Shaping a nanobody against Pcc1

A glutamate sat in the middle of this site, a negative charge on a strand flanked by an isoleucine and a phenylalanine. It belonged to our target, the archaeal transcription factor Pcc1, and the binder was a nanobody of 126 residues. Every structure I describe was computed, and every effect on binding came from calculation, with no experiment behind it.

The target sequence was: MAQVTISIEFSTEPDKASSLLNSLKPETDSIKSKRSKASIEKRGGEVSVKLEADDITAARAAANTVIRLLNVSMATMEVLENV

The starting nanobody was: QVQLVESGGGLVQAGDSLRLSCAASGRALNAKAMAWFRQAPGKEREFVAAIALRSGRTYYADSVRGRFTISKDNAKNTVNLRMNSLKSEDTAIYYCAAGNFLVRIGNHYGLADAYWGQGTQVTVSS

Modelled complex:
């Protein structure tokens, strides 16, 4: 039973949103544990990650992981566009 | 390095309007969202409003919804906060922030890995 829900939202170009969702969906699906789970969705360029966790500590840990993955993925796409 | 500069604060009377501006430069120009937070004396910093820079989607704290309007000016790389119907409870230092990810927990919003401005004082006398 989830007791804490966190949403992480951002907006980017639709093709970048699709690339992010495809690259991150396996990672967000792997966050599933006894204490937390995550899902990622997009609508055009709007990306939303929803985290559900048993408590605030588990929720914050999952959110930090997702934010780190998002930052790395966005930085990686930016570098590849300039090659 | 200072990459966000707030302006427009001041002393006003209850019921007045005020417009804050935040100019972005440097790495803050790469942000996907910009936001305003405020901190009253003796209180924790709280979320006021945010805007997703590409889509223009806006977010507001319940305490300011309908009175405050966040908007962007792409030509000047600025984000504005128009504050109408000001109350003494709105007295605070207002901080501009820029980052990529808006995080919501219940009624609380945060902006992950944000750059922060120095703040501008808004004082509303009754």
């Amino acid at each position: 039973m989830a007791q804490v829900t966190i949403s992480i939202e951002f907006s980017t170009e639709p093709d970048k949103a699709s690339s992010l969702l495809n690259s991150l969906k396996p990672e967000t699906d792997s966050i599933k544990s006894k204490r937390s789970k995550a899902s990622i969705e997009k609508r055009g360029g709007e990306v939303s990650v929803k985290l559900e966790a048993d408590d605030i500590t588990a929720a914050r840990a999952a959110a930090n992981t997702v934010i780190r993955l998002l930052n790395v993925s966005m930085a990686t796409m930016e570098v590849l566009e300039n090659v | 390095q200072v990459q966000l500069v707030e302006s427009g604060g001041g002393l006003v009377q209850a019921g007045d309007s005020l417009r804050l501006s935040c100019a972005a430069s440097g790495r803050a120009l790469n942000a996907k969202a910009m936001a305003w937070f405020r901190q009253a004396p003796g209180k924790e910093r709280e979320f006021v409003a945010a805007i997703a820079l590409r889509s223009g989607r806006t977010y507001y704290a319940d305490s300011v919804r309908g009175r405050f309007t966040i908007s962007k000016d792409n030509a000047k790389n600025t984000v504005n906060l128009r504050m109408n119907s000001l109350k003494s409870e709105d007295t605070a230092i207002y901080y501009c922030a820029a980052g990529n990810f808006l995080v919501r927990i219940g009624n609380h919003y945060g902006l992950a890995d944000a750059y922060w401005g120095q703040g501008t004082q808004v004082t509303v006398s009754s």

Numbering runs sequentially along each chain, not by an antibody scheme. At the start, the nanobody's CDR3 loop lay along the target strand from Ile6 to Phe10, with the binder's Phe101 reaching across to a helix bearing Ile67, Leu70, Asn71 and Met74. CDR2 met that central glutamate, Glu9, along with the target's Thr12, Glu13 and Glu46. Substitutions always refer to the binder, and each variant was built on and compared with the best design so far, which I call the parent.

Given Leu102→Ala in CDR3, the model expected greatly diminished binding. The leucine had made a backbone hydrogen bond with the target's Glu9, and with alanine no reliable complex emerged. Alanine has the same backbone groups, so that contact did not explain the loss; perhaps a bulky side chain helped hold the loop in shape.

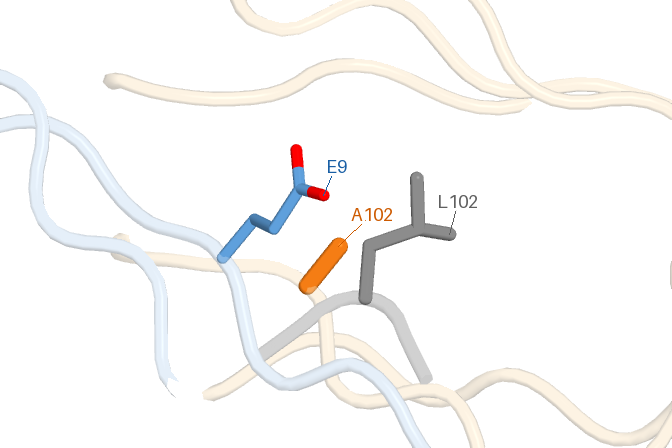
Leu102→Ala beside the target's Glu9, with the old side chain gray, the new one orange and target residues blue, as in all the close-ups. The close-ups each come from a single predicted structure, whose polar contacts are dashed; some don't hold up in repeat predictions, and the text doesn't count them.

Swapping in Tyr59→Asp in CDR2 left a weaker predicted binder. The tyrosine had hydrogen-bonded to the target's Glu9, whereas the variant found no dependable placement. Aspartate probably lacked both the reach and the donor for that bond, and it brought negative charge toward an acidic partner.

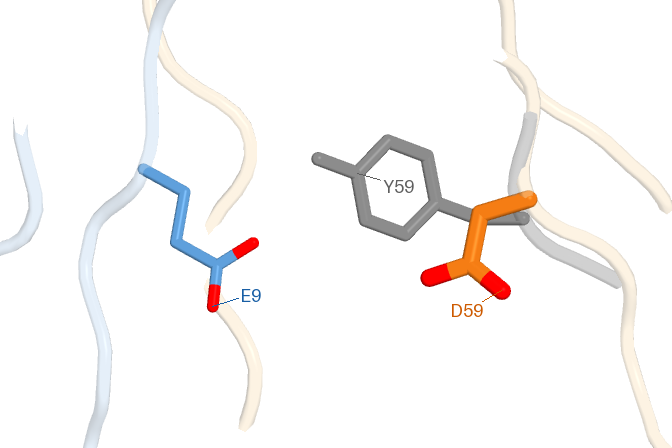
Tyr59→Asp with the target's Glu9.

Computationally, the nanobody carrying Arg54→Tyr in CDR2 bound more favorably than its parent, and replaced it. Arginine had rested against the target's Thr12 and Glu13, while tyrosine covered the whole stretch from Ser11 to Pro14. A broad, flat ring seemed to suit this loop better than a flexible charged chain.

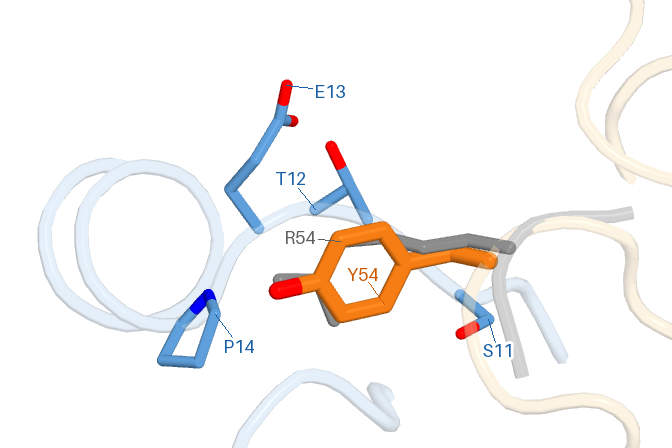
Arg54→Tyr with the target's Ser11, Thr12, Glu13 and Pro14.

For Tyr54→Asn, Ile105→Trp and Asp113→Ser together, the forecast was weaker binding. Asn54 hydrogen-bonded to the target's Ser11 but no longer covered Glu13 or Pro14, and Trp105 only grazed Ile6, where isoleucine had sat snugly. Ser113 gained a hydrogen bond to the target's Asn71, while the binder's Arg57 lost its salt bridge to Glu9. The new polar bonds apparently did not repay the losses.

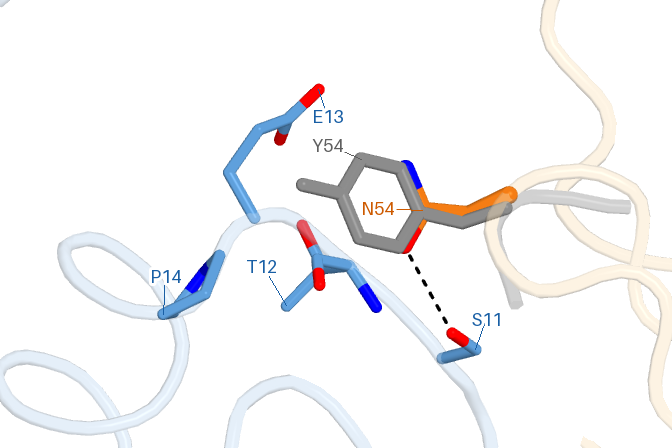
Tyr54→Asn with the target's Ser11 through Pro14.

Given Tyr54→Leu, Tyr59→Phe and Arg104→Leu, expected binding fell steeply. Leu54 reached only the target's Thr12 and Glu13, and Phe59, lacking the hydroxyl that had bonded to Glu9, made no lasting contact. Leu104 kept the backbone bond to the target's Ser7. The visible damage therefore lay in CDR2, although I could not divide the blame.

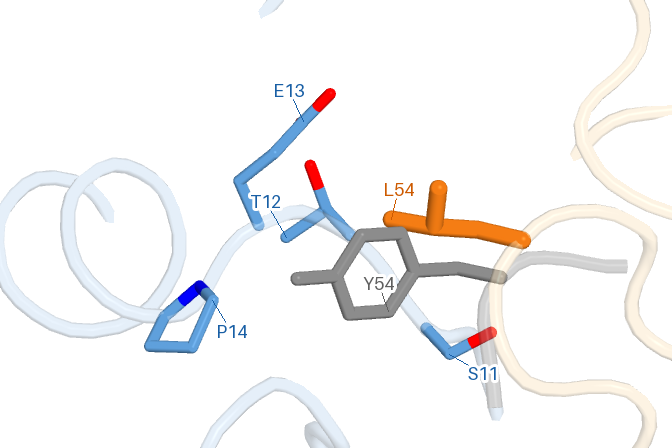
Tyr54→Leu with the target's Ser11 through Pro14.

Swapping in Tyr54→Phe, Leu102→Asn and Ile105→Leu produced a far weaker binder in the model. The parent had used these positions to meet the target's Ser11 loop, Glu9 and Ile6, but the variant had no trustworthy arrangement to inspect. Having seen alanine at 102, I suspected the loss of hydrophobic bulk there, though any of the three could have contributed.

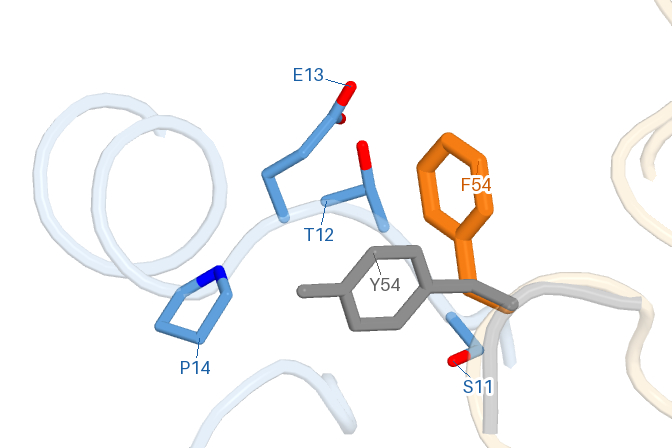
Tyr54→Phe, laid onto the parent's pose, with the target's Ser11 through Pro14.

Computationally, Arg57→Tyr in CDR2 compared unfavorably with the parent. The salt bridge to the target's Glu9 gave way to a glancing touch on Glu46, and a new contact between the binder's Lys32 and the target's Phe10 did not compensate. The same exchange had helped at 54, but here, near two glutamates, the positive charge seemed to matter.

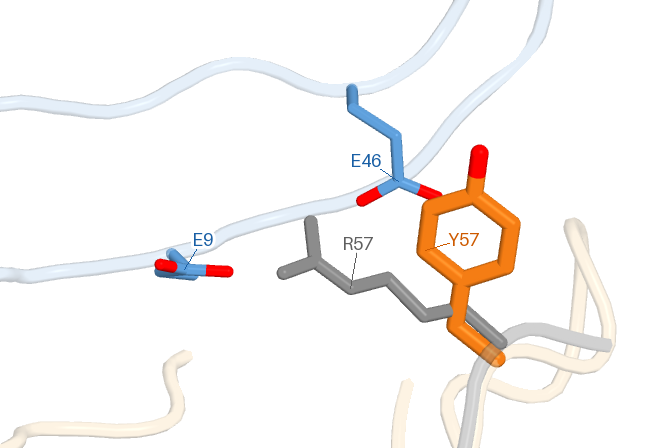
Arg57→Tyr with the target's Glu9 and Glu46.

My prediction for Arg104→Val in CDR3 was essentially unchanged binding, so the parent stayed. Valine preserved the backbone bond to the target's Ser7, suggesting that the main chain did the work here. Elsewhere, the binder's Lys32 and Ser55 gained packing on Phe10 and Glu46, while its Tyr59 and Val103 lost their holds on Glu9 and Ile8.

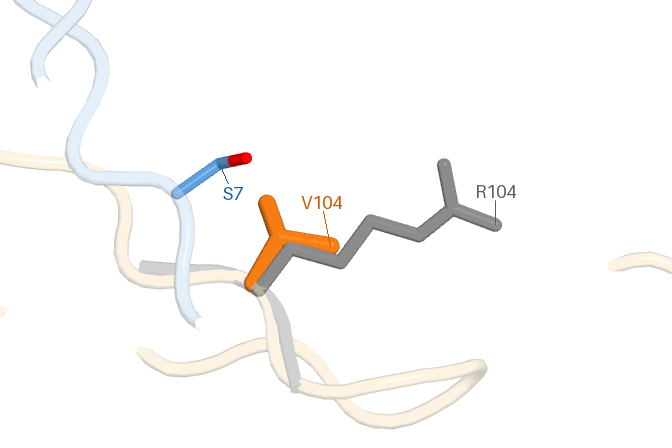
Arg104→Val with the target's Ser7.

Given Val103→Ile in CDR3, the model expected binding to stay about level, and the change was not kept. Valine had nestled against the target's Ile8, whereas isoleucine brushed Ile6, Ser7, Ile8 and Ile67. The extra carbon seemed to fit without adding useful grip.

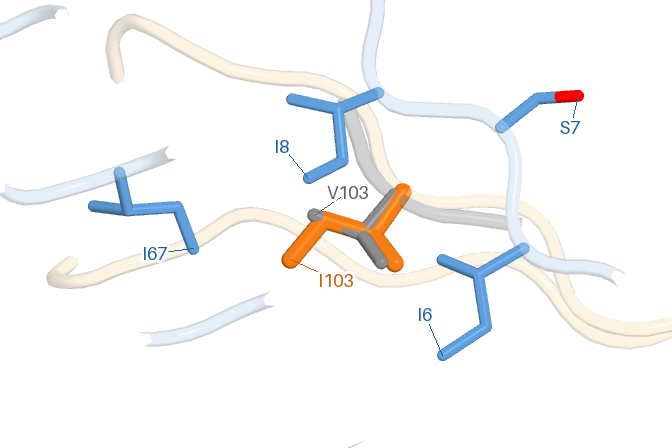
Val103→Ile with the target's Ile6, Ser7, Ile8 and Ile67.

Swapping in Ser55→Trp, Tyr59→Val and Asp113→Gly weakened predicted binding. Trp55 gave up serine's hydrogen bond to the target's Glu46, bonded to the Thr12 backbone and settled on Ser11 and Pro14. The binder's Tyr54 lost those same two residues, so the rings may have competed for one surface. Val59 lost the Glu9 bond, and Gly113 lost a faint contact with the target's helix.

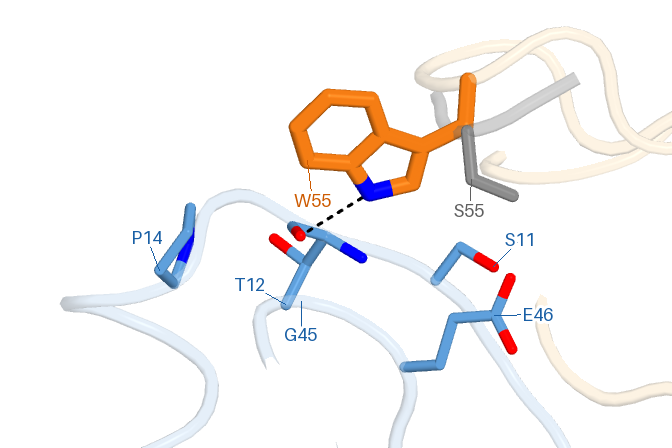
Ser55→Trp with the target's Ser11, Thr12, Pro14, Gly45 and Glu46.

Computationally, Ala52→Leu in CDR2 outperformed the parent and was carried forward. Alanine had scarcely reached the target's Ser11, but leucine lay against both Phe10 and Ser11. The binder's Tyr54 also gained a backbone hydrogen bond to Ser11, and its Ser55 and Arg57 now pressed on Glu46. Filling a small gap apparently seated the whole loop better.

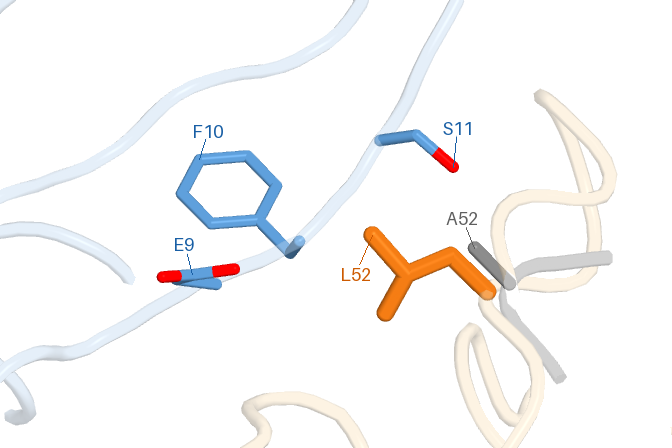
Ala52→Leu with the target's Glu9, Phe10 and Ser11.

For Leu52→Glu, Phe101→Asp and Ile105→Phe, my prediction was much weaker binding. No convincing complex formed. Phe101 had rested among the target's Ile8, Phe10, Ile67, Leu70, Asn71 and Met74, and Leu52 had also touched Phe10. Burying acids against such greasy surfaces is usually costly, though the larger side chain at 105, beside the target's Ile6, may have hurt too.

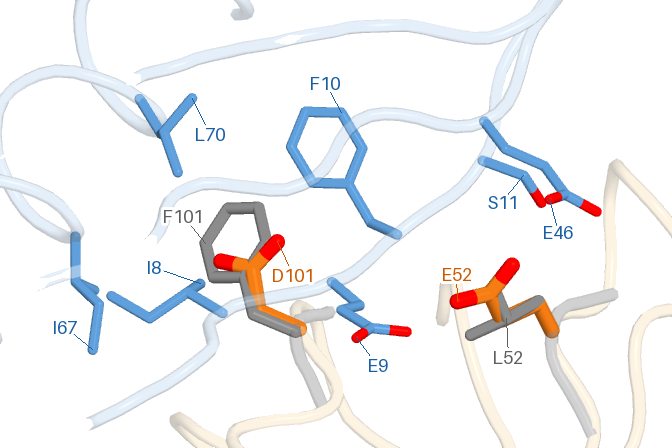
Phe101→Asp and Leu52→Glu, laid onto the parent's pose, with the target's Ile8 through Ser11, Glu46, Ile67 and Leu70.

Given Asn100→Ser in CDR3, expected binding hardly moved, and asparagine stayed. It had only skimmed the target's Glu9, Phe10 and Asn71, and serine still skimmed the latter two, so there was probably little to lose.

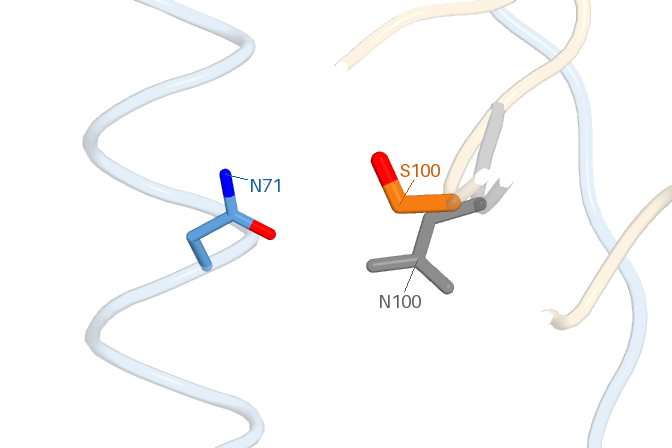
Asn100→Ser with the target's Asn71.

Swapping in Leu53→Ile in CDR2 left an about equally good binder by calculation, and the parent was retained. Both side chains lay at the fringe of the interface, just within reach of the target's Ser11, where moving a branch presumably mattered little.

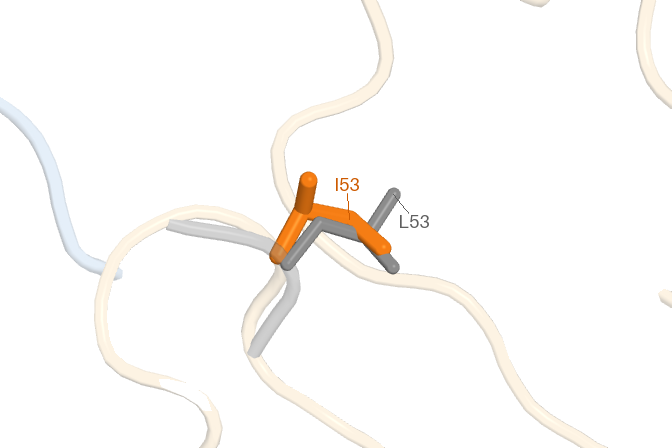
Leu53→Ile, with no target residue close enough to be drawn.

Computationally, the nanobody carrying Leu53→Tyr, Phe101→Arg and Gly106→His fared far worse than the parent, and it could not be placed with any certainty. Leu53 and Gly106 had made only slight contact with the target's Ser11 and Thr5, so my suspicion fell on Phe101. A charge of either sign had now accompanied a collapse at that position, though never as a lone substitution.

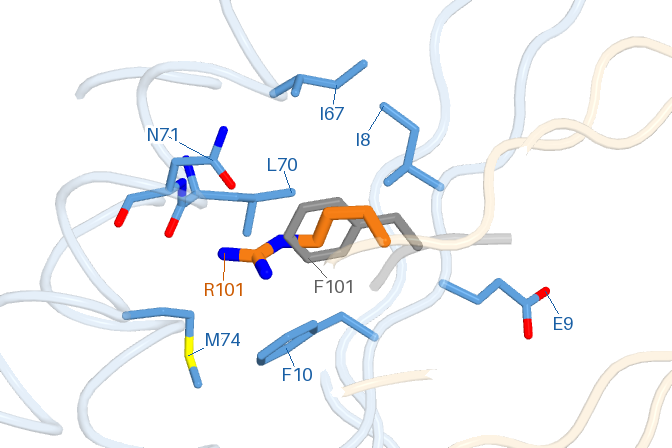
Phe101→Arg with the target's Ile8, Glu9, Phe10, Ile67, Leu70, Asn71 and Met74.

The forecast for Lys32→Arg in CDR1, with Leu102→Phe and Gly106→Asn in CDR3, was stronger binding, and this variant became the parent. Arg32 kept lysine's contact with the target's Met74, although the binder's Phe101 lost its own. Phe102 kept the backbone bond to Glu9, consistent with a need for bulk there. Asn106 leaned on the target's Val4 and bonded to the Thr5 backbone through both its main chain and its side chain. That extended strand pairing was the likeliest source of the gain, but no variant isolated it.

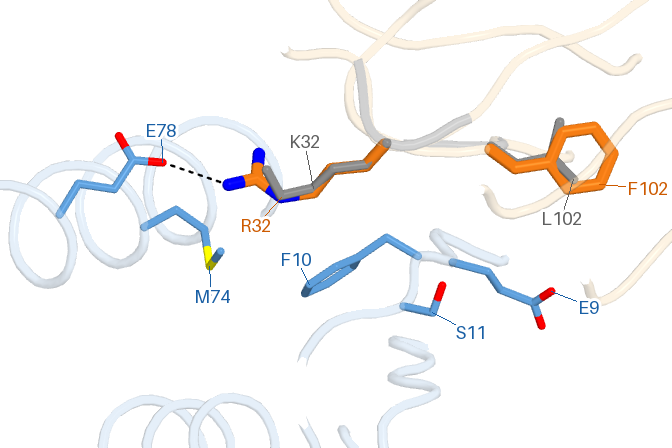
Lys32→Arg and Leu102→Phe with the target's Glu9, Phe10, Ser11, Met74 and Glu78.

Given Val103→Ile, Ile105→Val and Asn107→Asp, the model expected much the same binding, and none was adopted. Positions 103 and 105 still sat against the target's Ile8 and Ile6, while 107 made no persistent contact before or after. Both branched side chains favor strands, which may be why they could trade places.

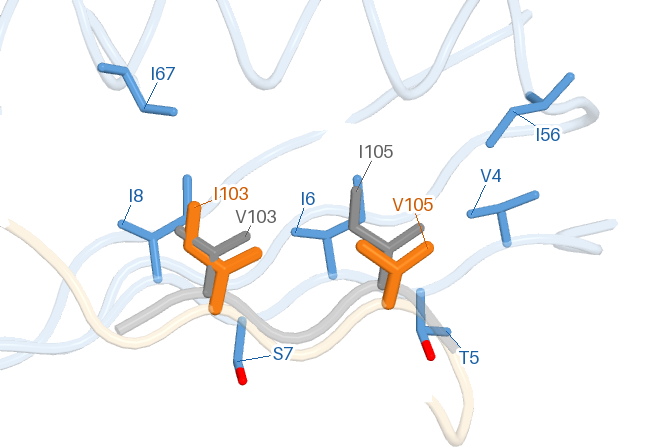
Ile105→Val and Val103→Ile with the target's Val4 through Ile8, Ile56 and Ile67.

Swapping in Val103→Ile, Arg104→Lys and Ile105→Val gave a comparable predicted binder, so the parent stood. The packing on the target's Ile8 and Ile6 survived. Lys104 kept the backbone bond to Ser7 but lost arginine's hydrogen bond to Thr5, while the binder's Arg32 gained contact with Phe10. Again the side chain at 104 seemed secondary.

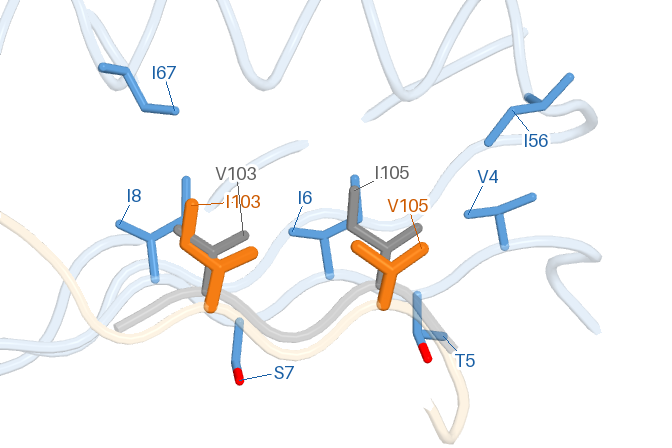
Val103→Ile and Ile105→Val with the target's Val4 through Ile8, Ile56 and Ile67.

The best design overall thus carried Lys32→Arg, Ala52→Leu, Arg54→Tyr, Leu102→Phe and Gly106→Asn. It was predicted to bind far better than the starting nanobody, through a confidently modelled interface.

Its sequence was: QVQLVESGGGLVQAGDSLRLSCAASGRALNARAMAWFRQAPGKEREFVAAILLYSGRTYYADSVRGRFTISKDNAKNTVNLRMNSLKSEDTAIYYCAAGNFFVRINNHYGLADAYWGQGTQVTVSS

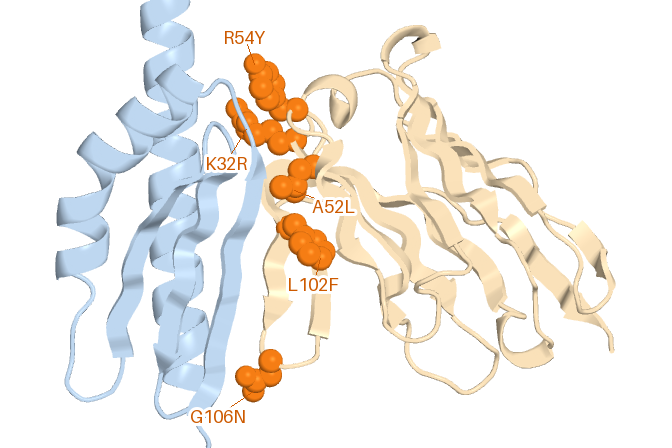
The whole final complex, with the target pale blue, the binder pale orange and the side chains that differ from the start as orange spheres.

So what did this target want? The predictions favored a CDR3 that paired like an extra strand, with binder positions 102, 104 and 106 bonding to the backbone of the target's Glu9, Ser7 and Thr5. They favored a large hydrophobic residue at 102, valine or isoleucine at 103 and 105, and asparagine at 106 in the company tested, while 104 tolerated variety. Phenylalanine at 101 remained the broadest anchor, between the target's strand and helix.

In CDR2 they favored leucine at 52 against the target's Phe10 and tyrosine at 54 over the loop following Ser11. The acidic patch suited hydrogen-bond donors and positive charge: the binder's Tyr59 bonded to Glu9, its Ser55 to Glu46, and its Arg57 ended with a salt bridge to Glu46, despite lying near the target's Arg43. The things to avoid were alanine at 102, aspartate at 59 and loss of the charge at 57. On the less certain evidence of combined substitutions, the predictions also argued against charges at 101, aromatic bulk at 55 or 105, and smaller side chains at 54.